# Fitting a minibinder to a DUF3015 family protein

Our target is a DUF3015 family protein from a Gammaproteobacteria bacterium, and what we have may be just one domain of it.

Here is the target sequence: MQTVIFAVFWLTSCAVIHPVSDSSEEVKQAQEVQVQDFITNNFSEMRSDMAVGNGKKLTGLAELLALKEEDKQRFYALTEADFNRLFVSPETTGEQLLINLRREMLMGNFSN

The site combines two helical stretches with the loop residues that follow them. Against it we place a minibinder of 93 residues.

Here is the starting design: MSKKIEFLLYLLNKGDDKEILEFLEKMSPEEKKELIREVEEKVKSLGIRDKAVQAILEDLKENAEEYDDEELFKKIKIILKIIMLYIKAREEK

Predicted complex (target, then binder):
């Protein structure tokens, strides 16, 4: 049985405009939208958590990114160390934050 | 003039967390209350309306005496990083 959260995630973000279906691609798209929504809905607290590499929203983000347990502490440390690269200005948006975060994670050899 | 805030921002920019913690450890409870007021004044002067920053400031004003210096440091560090973000944005102009 598909969870209500998973189904709502697919339907609430936008109308399906490009229903190009590859089940692996659809799962990755759903995850990215879920991550983006979480960042956007929790932006102020997320920024505070990332400033010190600690907090409930940051640990929730690590779960949504499906990080291995062995990578979580390194991820928290990355957000603290790279805070100025994640938040370039006070006007950094949740969309810009996710782009910056994905870039920093790639540079830090995260596979997710 | 807040010389304490300028010094803490200098230390933050150097990445010198140990010196920031040591600075806070030397402060009396009364000096910590004054520091919190100076931080609040700086937040207001920069027009920072961030809800997490405001929540941390209210928490500090009510409960700072109950935090050890490590907890106080973490809360102040959040605000200082956000203050620095706004300062750097203004310097770009």

On the target, one stretch presents S44, R47, S48, A51 and V52, followed by N54 in a loop. The other presents E80, F83 and N84, then leads into a loop carrying F87, S89 and P90. The binder meets this surface mostly through its fifth helix.

All structures here are computer models, and all binding outcomes are predicted from them rather than measured. We compare each mutant with the best design so far, which I'll call the template.

## 1. L85E

Variant L85E has far lower predicted affinity than the template. The binder's L85, on helix 5, rests against the target's F87, S89 and P90. With glutamate there, the complex can't be modelled reliably, so we have no new contacts to inspect. My inference is that a charge is costly to bury beside phenylalanine and proline rings.

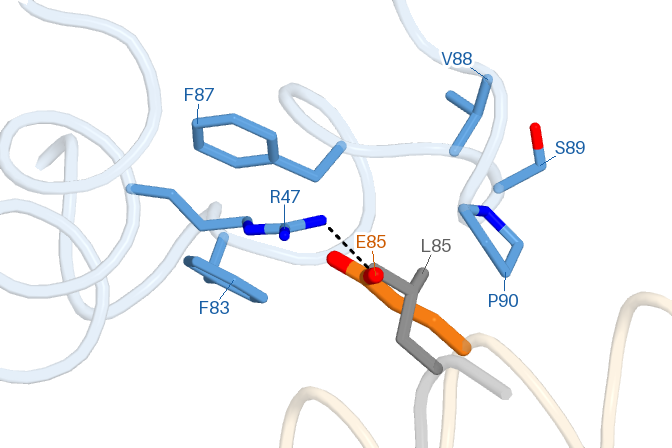
L85E is shown near target F87, S89 and P90, with the old side chain gray, the new one orange and the target's residues blue. Throughout, dashed lines are the polar contacts of just the one model drawn; some don't hold up in repeat predictions, and the text doesn't count them.

## 2. D50Q

The bottom line on D50Q is much poorer predicted binding. D50 sits in a binder loop, where it forms a hydrogen bond with target S44 and a salt bridge with target R47. The mutant gives no trustworthy binding arrangement. Glutamine is longer and neutral, so losing the charge pair is a plausible cause.

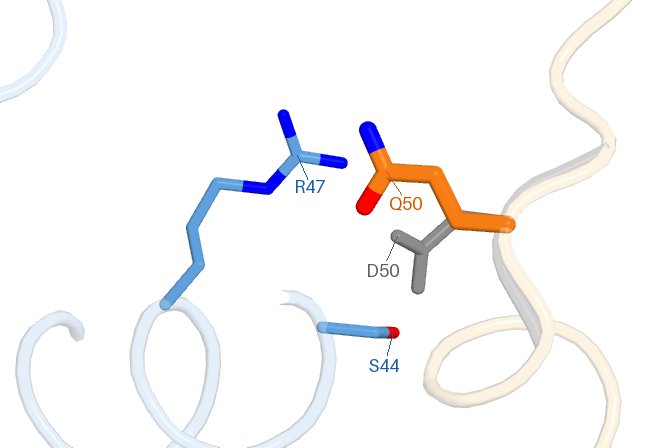
D50Q is laid onto the template's pose beside target S44 and R47.

## 3. L85A

We score L85A, and the computed verdict is a large loss. Again, the binder's placement is uncertain. Alanine brings no charge, but its lone methyl group probably can't fill the space leucine occupies against target F87, S89 and P90. Being nonpolar seems insufficient without some bulk.

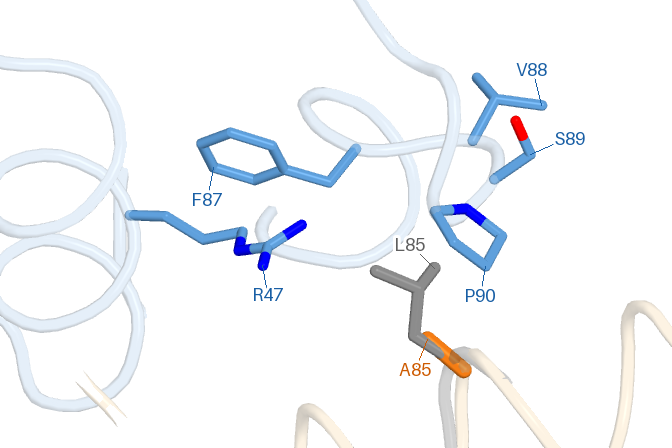
L85A is overlaid on the template's pose near target F87, S89 and P90.

## 4. D50N

For variant D50N, modelled affinity is far below the template's. Asparagine is nearly the shape of aspartate and could, in principle, still hydrogen-bond to target S44, yet no dependable pose emerges. Both neutral amides fare badly, which suggests that this loop position needs its negative charge opposite target R47.

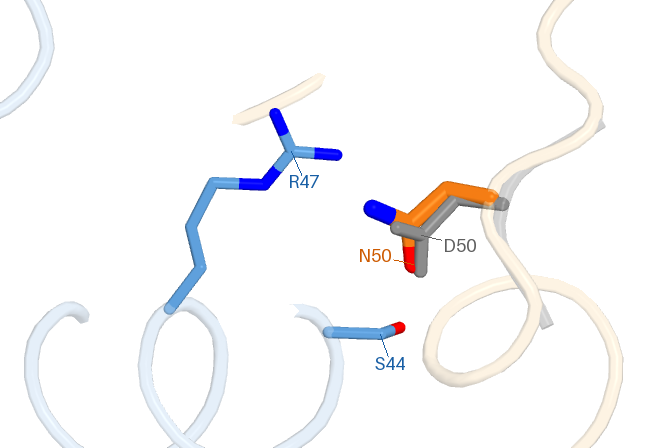
D50N is placed on the template's pose with target S44 and R47.

## 5. L85Q

The bottom line on L85Q is that predicted binding is much poorer. This time we can inspect the contacts. Glutamine keeps target F87 and P90, trades S89 for F83, and even hydrogen-bonds to the backbone of F87. That bond may not repay the cost of pulling a polar amide out of water and into a largely nonpolar patch.

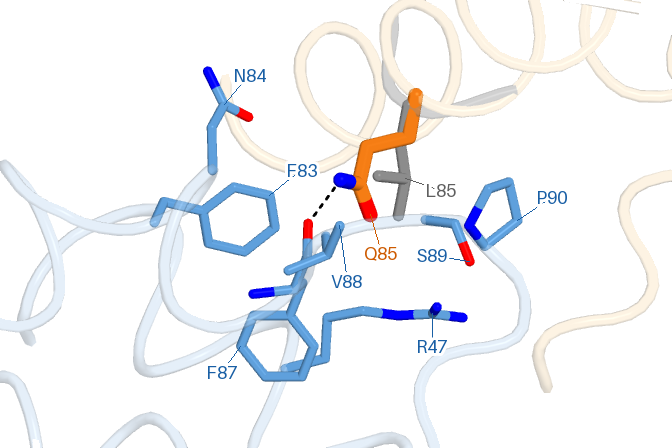
L85Q is shown among target F83, F87, S89 and P90.

## 6. Y86V

Scoring Y86V gives a verdict of a large predicted loss. The binder's Y86, also on helix 5, lies against target P90. Valine still reaches that proline, but elsewhere binder A52 loses its backbone hydrogen bond to target S44. Aromatic rings pair well with proline, and a small branched side chain may be a poor substitute.

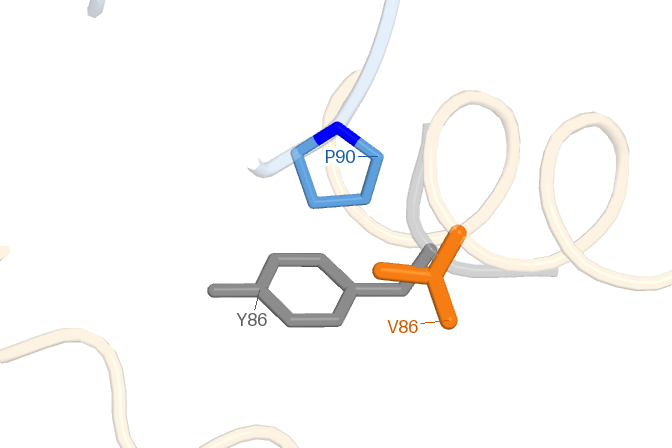
Y86V is shown next to target P90.

## 7. D50N+K81L

Variant D50N+K81L has far lower computed affinity than the template, which is still our starting design. K81, on binder helix 5, hydrogen-bonds to the backbone of target A51 and E80 while leaning against A51 and F83. A leucine side chain can't make those bonds. But the mutant has no reliable pose, and D50N alone already gives a large loss, so we can't tell what K81L contributes.

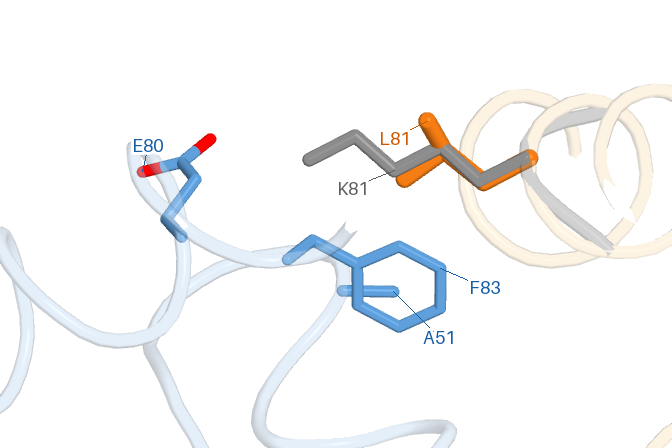
K81L is shown on the template's pose with target A51, E80 and F83.

## 8. D17S

The bottom line on D17S is improved predicted binding. D17, on binder helix 2, puts a negative charge close to the target's negative E80. Serine makes no lasting target contact, so the likely benefit is relief from repulsion.

The interface also shifts. Binder I82 now meets target R47 and binder L85 reaches target F83, while D50 and A52 give up their hydrogen bonds to target S44 and A52 eases away from it. We carry D17S forward, and this mutant becomes the template.

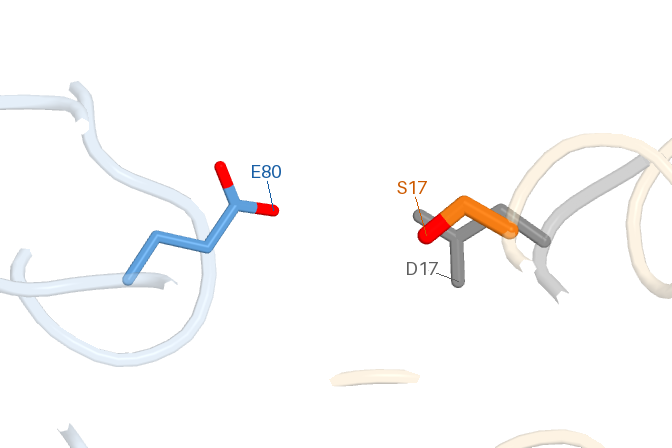
D17S is shown with target E80.

## 9. K74N+I82M

We score K74N+I82M, and the predicted verdict is neutral. Both edits lie on binder helix 5. K74 only grazes target V52 and N54, whereas asparagine settles against V52. Methionine keeps isoleucine's contact with target R47, and binder L85 loses touch with target S89. The edits may each be tolerated, or their effects may cancel. Neither is carried forward.

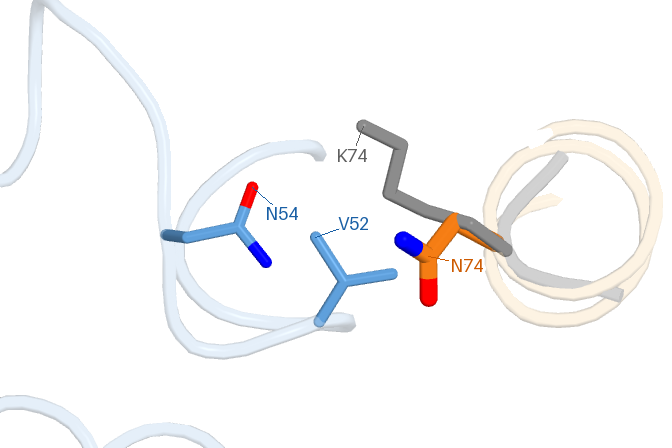
K74N is shown beside target V52 and N54.

## 10. K74W+K88Q

Variant K74W+K88Q comes out far lower than the template in predicted affinity. Tryptophan makes fuller contact with target V52 and N54, while glutamine at 88, further along helix 5, skims target N84 just as lysine does. Binder D50 and A52 regain their contacts with target S44, but I82 loses target R47 and L85 loses target F83. The bulky ring might tip the binder, or the lost positive charges might matter; we can't separate the two edits.

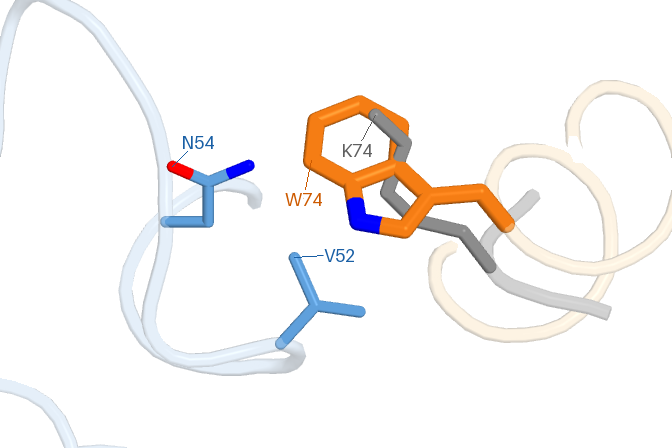
K74W is shown beside target V52 and N54.

## 11. Y86I

For Y86I, the bottom line is much poorer modelled binding. Isoleucine still touches target P90, but the neighbouring binder residue, L85, loses target F83. As with valine, merely reaching the proline appears insufficient. Perhaps tyrosine's broad, flat side chain helps seat this end of the helix.

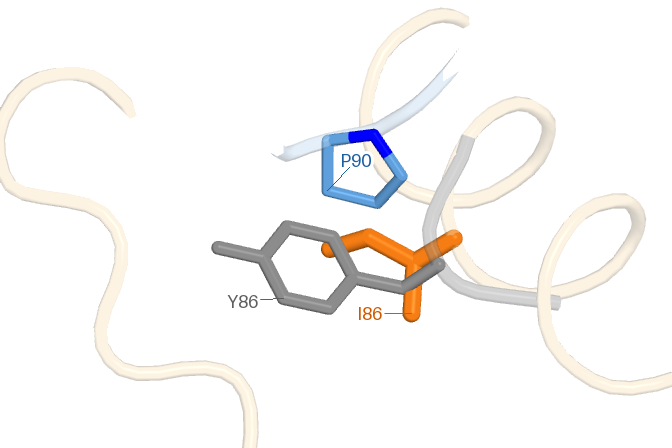
Y86I is shown next to target P90.

## 12. A52R

Score A52R, and the computed verdict is a large loss. In the template, A52 on binder helix 4 only brushes target S44, R47 and S48. Arginine presses against S44 and hydrogen-bonds to S48, so the new contacts alone don't explain the result. A long, positive side chain may crowd this spot or sit unfavorably near target R47.

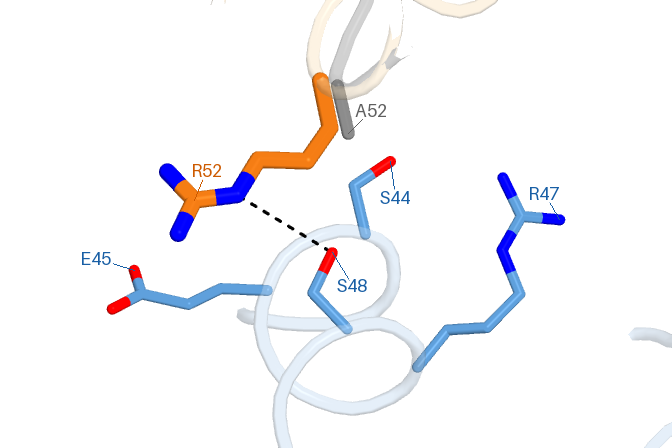
A52R is shown with target S44, E45, R47 and S48.

## 13. Y86F+K88Y

Variant Y86F+K88Y has far lower expected affinity than the template. Phenylalanine stays against target P90, while tyrosine at 88 loses even the faint contact lysine has with target N84. We also see a familiar exchange: binder D50 and A52 return to target S44, as I82 and L85 let go of target R47 and F83, respectively. This mutant alone can't tell us which edit is responsible.

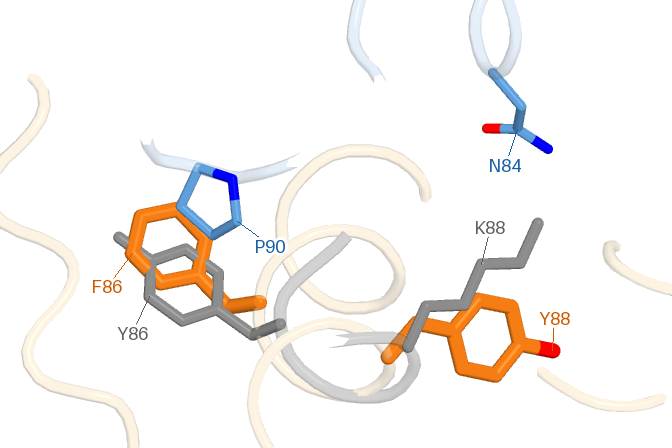
Y86F+K88Y is shown with target N84 and P90.

## 14. Y86F

The bottom line on Y86F alone is poorer predicted binding, though the drop is smaller than for the pair. The ring still meets target P90, and the same exchange occurs, with the S44 contacts restored and those of binder I82 to R47 and L85 to F83 lost.

So tyrosine's hydroxyl appears to matter, although the contacts show no partner for it. Phenylalanine's milder loss compared with isoleucine suggests that the ring helps too. And the previous mutant now implies that K88Y adds a cost, at least alongside Y86F.

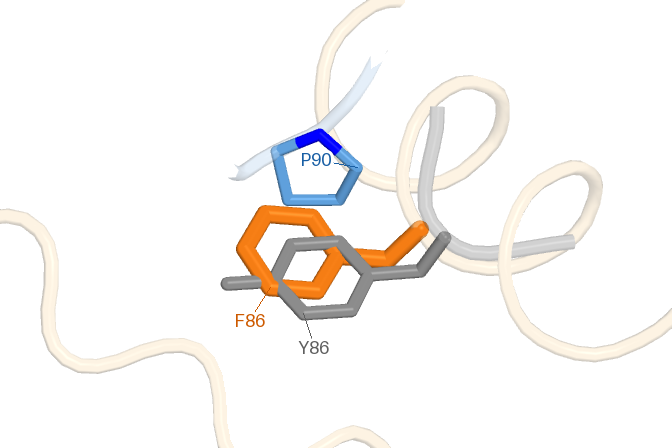
Y86F is shown next to target P90.

## 15. I82V

We score I82V, and the verdict is a large predicted loss. The binder's isoleucine lies against target R47, while valine, one carbon smaller, hardly reaches it. Binder D50 recovers its hydrogen bond to target S44, and A52 rests against that serine again, apparently without compensating. Side-chain reach probably matters here, which fits methionine keeping the R47 contact in mutant 9.

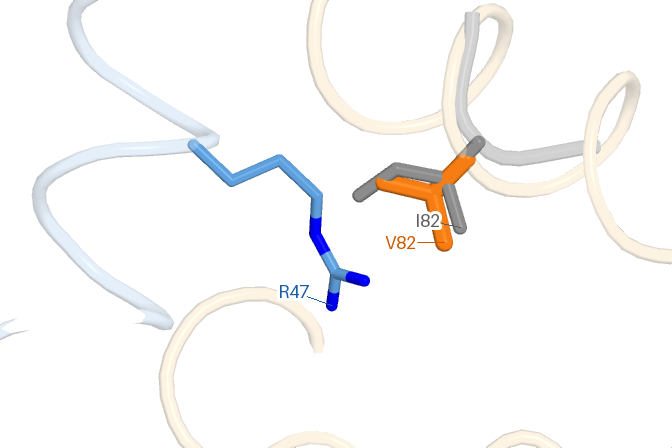
I82V is shown beside target R47.

## 16. K81R+L85I

Variant K81R+L85I has higher predicted affinity than the template. Arginine preserves lysine's hydrogen bonds to the backbone of target A51 and E80, along with its contacts to A51 and F83. Isoleucine keeps leucine's target partners, F83, F87, S89 and P90. Elsewhere, binder K88 now nestles against target N84.

Since the edited positions keep the same partners, the contacts explain little. A subtly closer fit is plausible, but neither edit can take the credit alone. Both are carried forward.

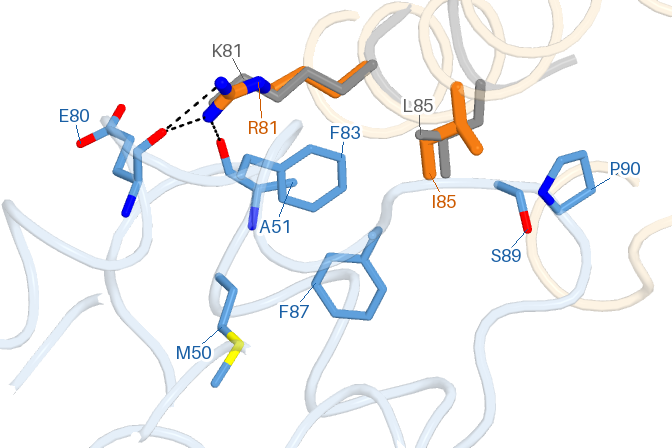
K81R+L85I is shown with target A51, E80, F83, F87, S89 and P90.

## What this target wants

The best design overall carries D17S+K81R+L85I. It is predicted to bind better than the start, and its interface is modelled with confidence.

Here is its sequence: MSKKIEFLLYLLNKGDSKEILEFLEKMSPEEKKELIREVEEKVKSLGIRDKAVQAILEDLKENAEEYDDEELFKKIKIILRIIMIYIKAREEK

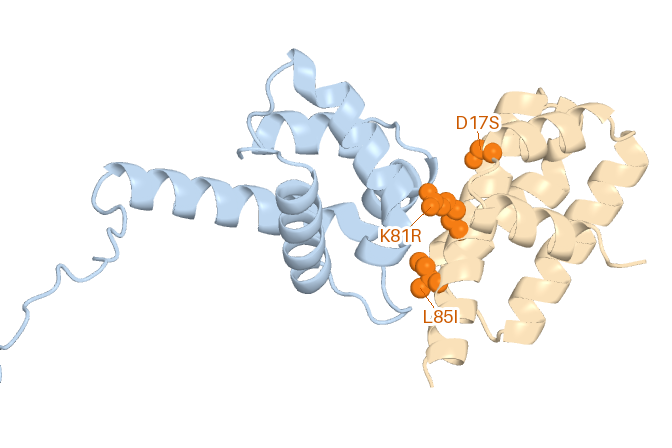
The whole final complex is shown with the target pale blue, the binder pale orange and the side chains changed by D17S+K81R+L85I as orange spheres.

The predictions favor an interface carried by binder helix 5. They want a substantial nonpolar side chain at 85, isoleucine or leucine, against target F83, F87, S89 and P90, and tyrosine at 86 against P90. At 81 they are consistent with a long, positive hydrogen-bond donor reaching the target backbone, with arginine in the best design. At 82 they favor enough length to meet target R47.

Around these, binder K74, K77 and I78 gather on target V52, K77 pairs with target E80, K88 meets target N84, and A89 touches target P90. Positions 77, 78 and 89 are never varied, so their preferences remain open. Away from that helix, the predictions favor a negative aspartate at 50 opposite target R47, a small residue at 52, and a neutral serine at 17 in place of an acid near target E80.

They argue against making 85 polar or tiny, neutralizing 50, shortening 82, putting arginine at 52 or replacing the tyrosine at 86. They also warn against trading fit for an extra hydrogen bond: on this surface, the predictions favor well-matched shapes and compatible charges.